# Substitutions in a minibinder against a DUF3788 protein

Target, a DUF3788 domain-containing protein from Bacillota: MKWHQLYDAGREPDMKQIGEYVGSGLWEELCVHLEEEYKTSPKVEYSGCSMQPGWNVKYKKGGRALCTLYPAEGYFTCMVSIGNREAAEAELLLTACTPYVKDLYERTGGYNGSRWLMIDVTEPEILDDTINLIGTRAPKKSAAK

Starting binder, 72 residues: NREQFEIMMEAQFMFEDRMEELGYTSNPDLADEGDRLYDEVMDATEATVLARGITDMAEGERVIEANLDRIL

The two are predicted to dock like this:
């Protein structure tokens, strides 16, 4: 059953229900990483402006969006915005990324020089790339932390 | 639809630029307020975009600017 058919706009899931639908340890690994690394919590949202139908999960910190997660059966899609401020760091990170993520970046094309990467997180190596790219979105600490 | 998604992504970038100008990005004491302001701006923008059926980026940007000026 498709995600938006199981949980329509009138039936908001909690994070446990979303994780059960996704059924991938990579989902839990990413969510734990984001919450522990950035000291933040997820927001479950239903948006009429979303690229994919159904409830999604947004992570942000300090007024900066980190990613948006779109549940699927056995995997998930993670959207990471790469704007002008992030582009140089992202391009350096891409040199060590999987061929899938490199190709995705090149194919996505920008709007006003920005990209929003729709990463299908299906394997641990792709998750590693996703985590690193999310790091370009995070507020930068000026001190030695 | 795609056009409205693009307007909301532009809203996110415009919001983040304004937050950096205001010093929120580098100050961990302001992180919670920054997150609340993010939600307020984005929710207001999405509500207007959907209610008016806005698909034109220039019109979307005017809505975004108005919300940034009003909320921030």

The target's site combined a hydrophobic patch (C49, M51, M79, W116) with a glycine turn (G62, G63) and many basic residues (K43, K60, K61, R64, R85, R137). Binder helix 1 covered the patch and reached the arginines, while helix 2 met the turn and the lysines. All structures and binding changes here were computed, not measured.

## Round 1: T25V and D39Y

The T25V/D39Y variant was a worse predicted binder than the start. In helix 2, Y39 packed against target K43, E45 and K60 but gave up the aspartate's salt bridges to both lysines. That loss may have outweighed the new contact between loop residue V25 and target R64.

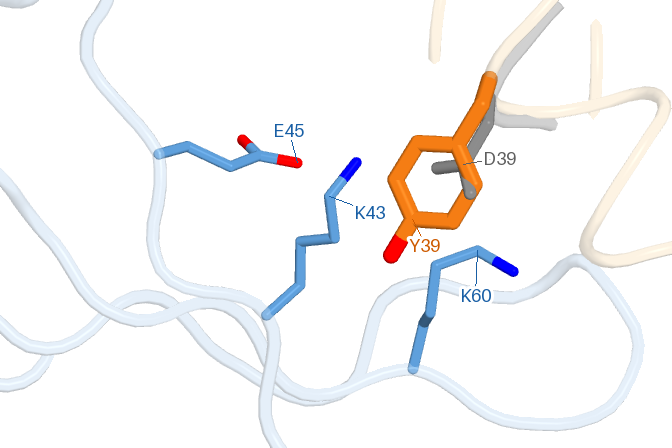
D39Y beside target K43, E45 and K60, with the old side chain gray, the new one orange and target residues blue. Here and below, any dashes link polar atoms that lie close in one sampled model; the discussion ignores those that don't recur across predictions.

## Round 2: F5Y and E16Q

With F5Y and E16Q, the modelled complex weakened. In helix 1, Y5 left target W116 and touched S50. Q16 still hydrogen-bonded to target R137, but lost the salt bridge and the bond to the target's A65 backbone. Either substitution could have been responsible.

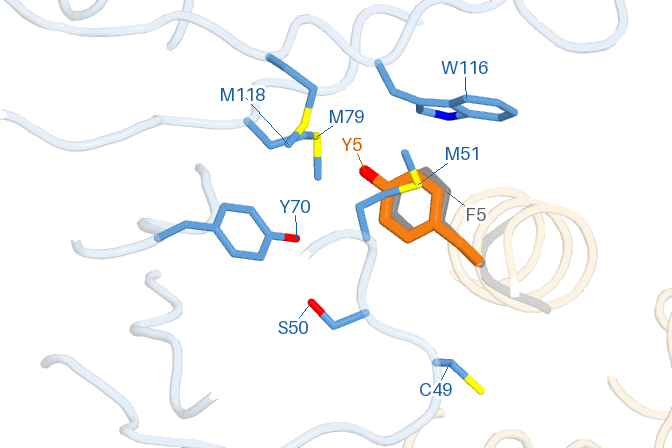
F5Y near target S50, M51, M79 and W116.

## Round 3: D35V and E46Y

For D35V and E46Y, predicted binding went down sharply. Binder D35 had hydrogen-bonded to the backbone of target G62 and G63, and binder E46 to target S47 and G48. Valine's side chain cannot make such bonds, but the variant could not be placed reliably, leaving the cause uncertain.

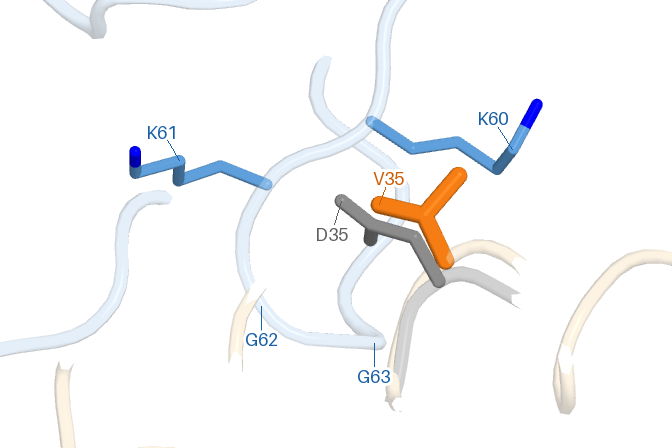
D35V beside target K60, K61, G62 and G63.

## Round 4: E6W and E16M

The E6W/E16M variant was predicted to bind far worse than the start. Binder E6 had rested on target W116, while binder E16 had paired with target R137. Methionine's lack of charge is a plausible cause, though there was no trustworthy pose to inspect.

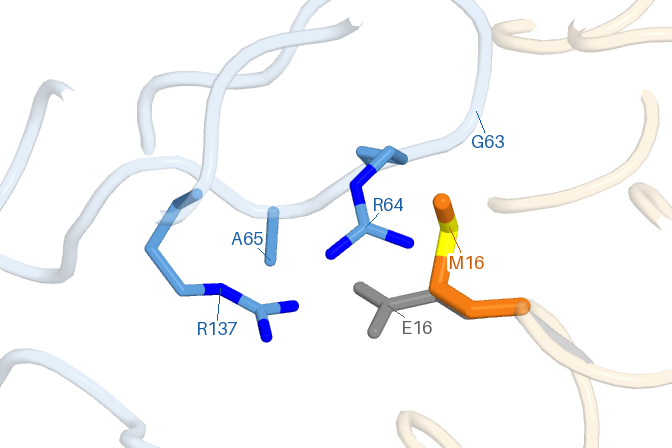
E16M laid onto the earlier design's pose, near target R64, A65 and R137.

## Round 5: E20D and D39F

Owing to E20D and D39F, the computed complex weakened. D20, in helix 1, kept a salt bridge to target R85 and added one to R64. F39 lost the bridges to target K43 and K60, as tyrosine had, again suggesting that these lysines favored an acid over a ring.

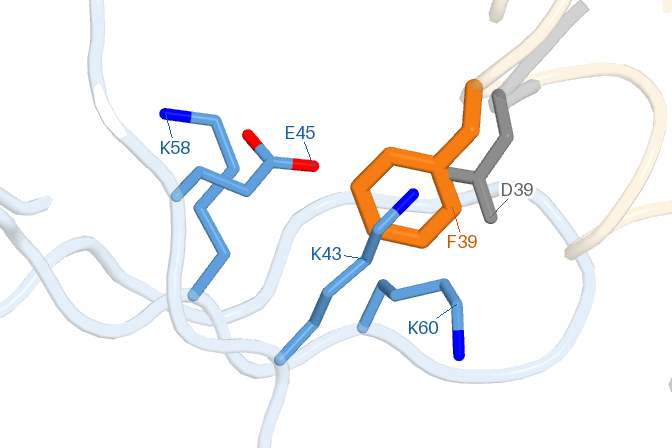
D39F beside target K43, E45, K58 and K60.

## Round 6: R2G and E46H

With R2G and E46H, predicted binding stayed about level, and the start remained the best design so far. G2 only grazed target M51. H46 lost target S47 but kept the bond to the G48 backbone, so a negative charge seemed dispensable here.

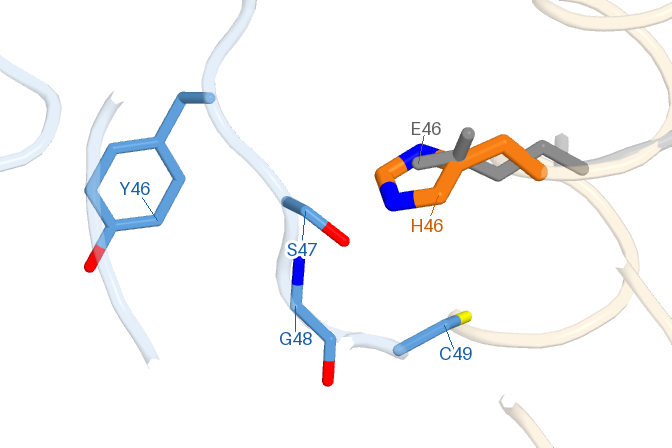
E46H beside target S47, G48 and C49.

## Round 7: N1S and F15V

The N1S/F15V variant was about as good a predicted binder as the start and was not kept. The binder's first residue had hardly engaged the target. V15 let go of target G63, but binder M19 moved against it, perhaps compensating.

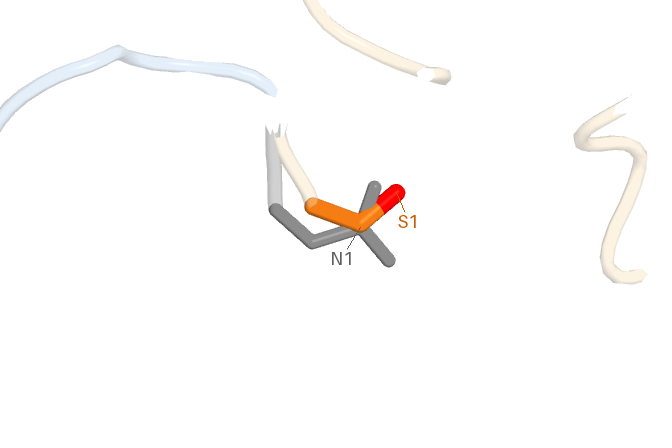
N1S, with no target residue close enough to draw.

## Round 8: R2F and M19I

Owing to R2F and M19I, the modelled complex strengthened, and both were carried forward. F2 kept target M51 and also reached W116, while I19 settled against target G63, where methionine had made no steady contact. Added nonpolar packing at either end of helix 1 could explain the gain.

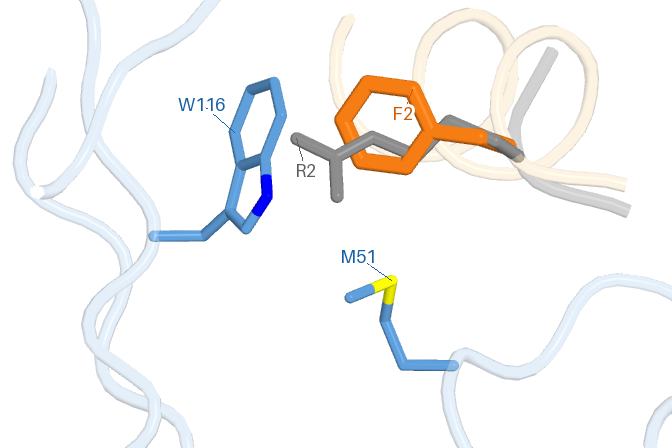
R2F beside target M51 and W116.

## Round 9: A31W and Y38Q

For A31W and Y38Q, predicted binding went up, making this the best design so far. In helix 2, W31 lay against target K61, G62 and P139, where alanine had scarcely reached the surface. Q38 lost the tyrosine's contacts with target K58 and A65. The added packing may have outweighed that loss, though the pair was not separated.

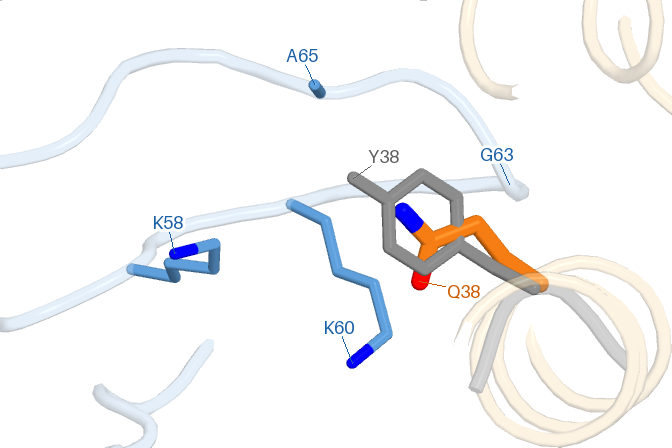
Y38Q beside target K58, K60, G63 and A65.

## Round 10: F5N and D35Q

The F5N/D35Q variant was a far worse predicted binder than the best design so far. The binder shifted, and neither new residue held a steady contact. Losing the ring on target M51, M79 and W116 along with the hydrogen bonds to the glycine turn probably loosened both helices.

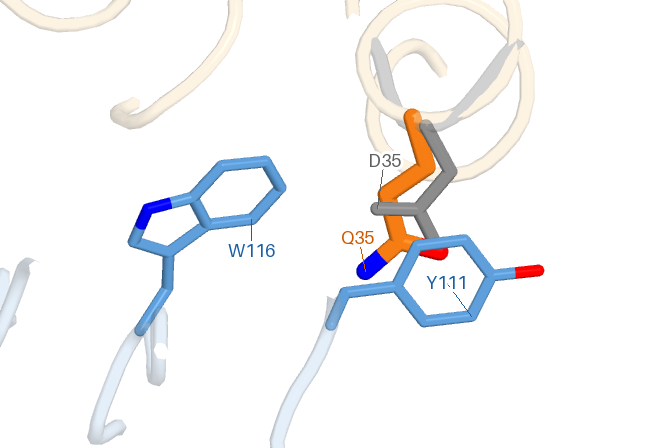
D35Q with the old binder laid onto the new pose, showing target Y111 and W116.

## Round 11: N1G and Q38Y

With N1G and Q38Y, the computed complex strengthened and became the best design so far. The restored Y38 regained target A65, consistent with a ring covering that surface better, while G1 made no lasting contact. This suggested that round 9 had improved despite its glutamine.

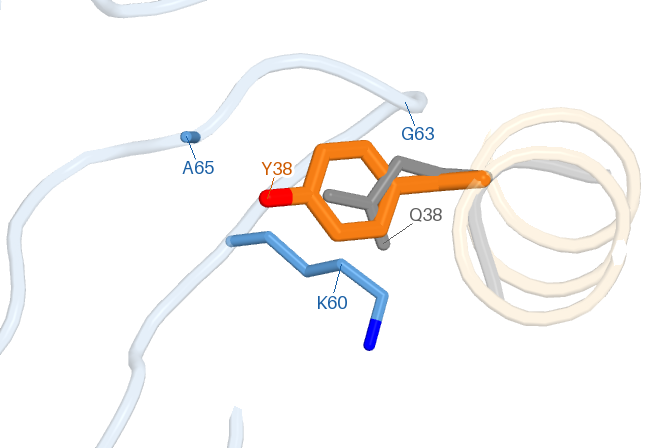
Q38Y beside target K60, G63 and A65.

## Round 12: E16L and E46R

For E16L and E46R, predicted binding fell steeply. L16 lost the links to target A65 and R137, leaving a nonpolar side chain among arginines. R46 paired with target E45 but left the S47 to C49 loop, and binder Q4 and M8 also came off target C49.

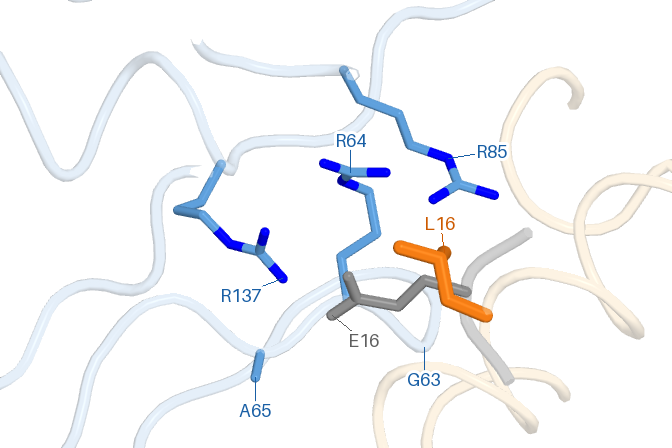
E16L near target R64, A65, R85 and R137.

## Round 13: F15R and M57D

The F15R/M57D variant was expected to bind far worse than the best design so far. R15 lost target G63, and D57, in helix 3, lost target Y111. Since valine had been tolerated at binder position 15, the likelier causes were a positive charge near a basic surface or the loss of methionine's packing.

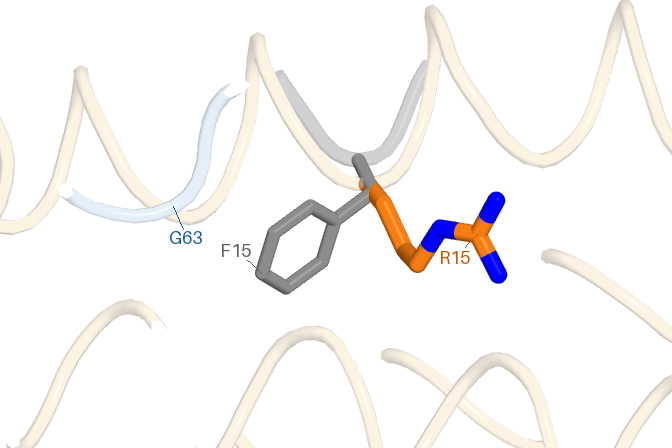
F15R near target G63.

## Round 14: P28D and W31D

Owing to P28D and W31D, the modelled complex weakened. Early in helix 2, D28 lost the proline's contact with target K141. D31 gained a salt bridge to target K61 but no longer reached P139, so charge apparently could not replace the lost packing.

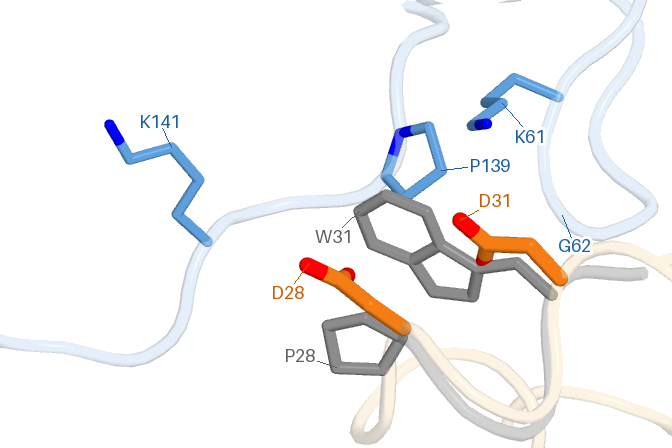
W31D and P28D near target K61, G62, P139 and K141.

## Round 15: D17E and T25W

With D17E and T25W, predicted binding went down. E17 preserved the salt bridge to target R85, and W25 spread over target G62, R64, A138 and P139. However, binder F13 lost target S81, G83 and S114, so the larger side chains may have nudged helix 1 out of place.

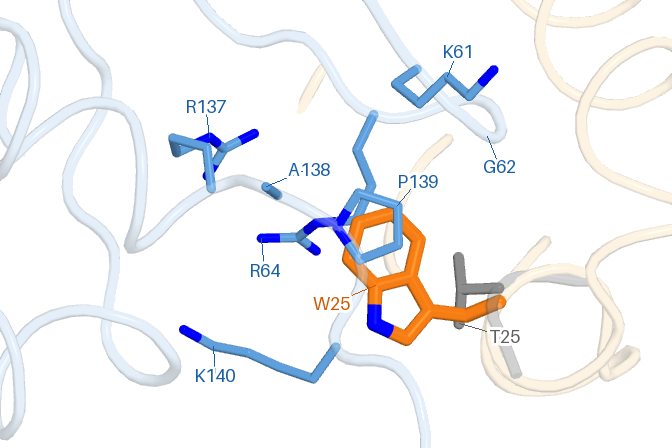
T25W near target G62, R64, A138 and P139.

## Round 16: Q12H and T25G

The Q12H/T25G variant was a worse predicted binder than the best design so far. H12, in helix 1, kept a hydrogen bond to target S81 and added one to R137, while G25 lost target R64. A more flexible binder loop or an awkward fit of the histidine might explain the decline.

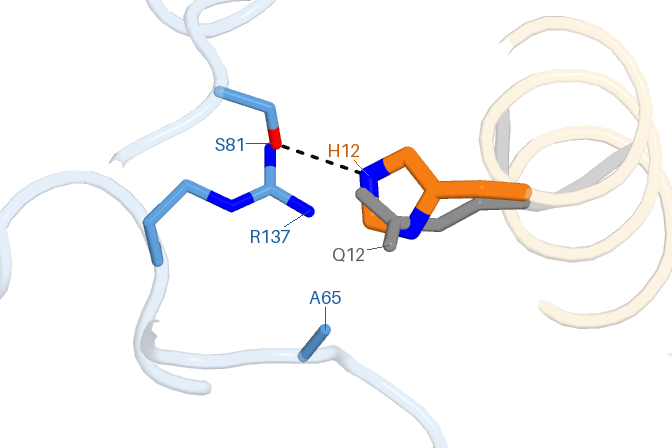
Q12H beside target A65, S81 and R137.

## Round 17: F2W and W31M

With F2W and W31M, the computed complex weakened. W2 still touched target M51, and M31 still touched target K61, G62 and P139, so their own contacts did not explain the result. Elsewhere, binder F5 lost target M79 and binder P28 lost target K141, although other contacts formed.

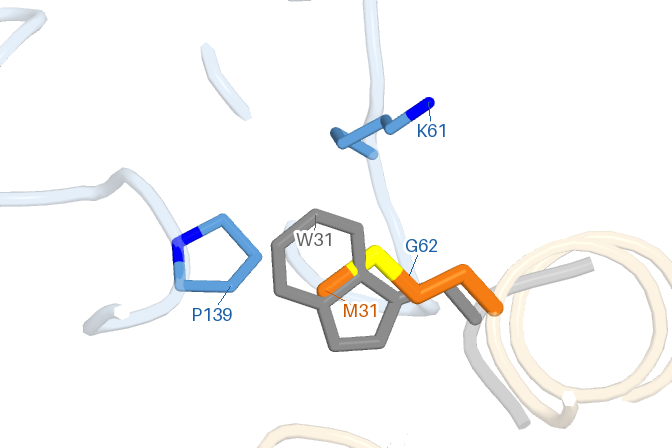
W31M beside target K61, G62 and P139.

## Round 18: P28E and W31Y

For P28E and W31Y, predicted binding stayed about the same, and the pair was not kept. Y31 covered target K61, G62 and P139 as tryptophan had, suggesting that another aromatic ring could serve. E28 formed a salt bridge with target K141, without a net gain for the pair.

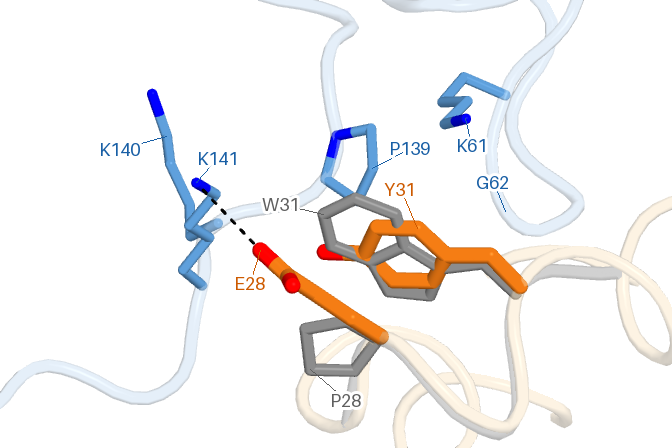
W31Y and P28E near target K61, G62, P139 and K141.

## The final design: N1G, R2F, M19I and A31W

The best design overall came from round 11: GFEQFEIMMEAQFMFEDRIEELGYTSNPDLWDEGDRLYDEVMDATEATVLARGITDMAEGERVIEANLDRIL

It was predicted to bind far better than the start, with a confidently modelled interface.

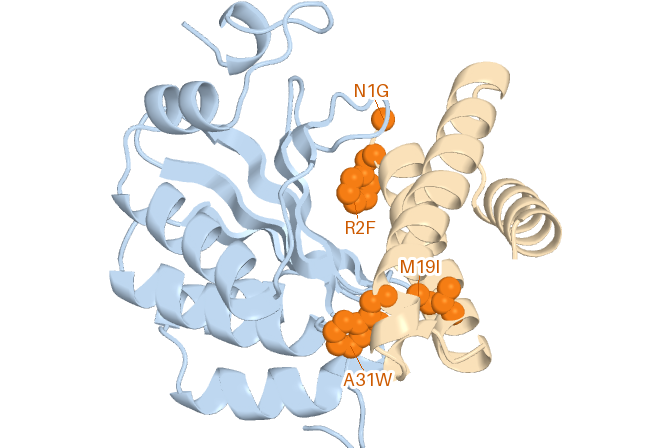
The whole final complex, with the target pale blue, the binder pale orange and side chains that differ from the start as orange spheres.

## What this target wants from a binder

Because substitutions came in pairs, preferences at single positions are inferences. The predictions favored nonpolar binder residues on the target's hydrophobic patch (F2, F5, M8, M9), with binder I19 against target G63 and binder M57 against target Y111. Around the glycine turn, they favored tryptophan or tyrosine at binder position 31 and tyrosine at 38.

They also favored well-placed binder acids: E16 for target R137 and the A65 backbone, D35 for the backbone of the turn, and D39 for target K43 and K60. Binder position 46 appeared to need a hydrogen bond to target G48, from glutamate or histidine, while position 1 was tolerant.

The predictions argued against removing the acids at binder positions 16, 35 and 39, making position 5 more polar, or putting charges at 15, 31 and 57. Every variant that replaced binder T25 also fared worse. New contacts seldom made up for disturbing established ones.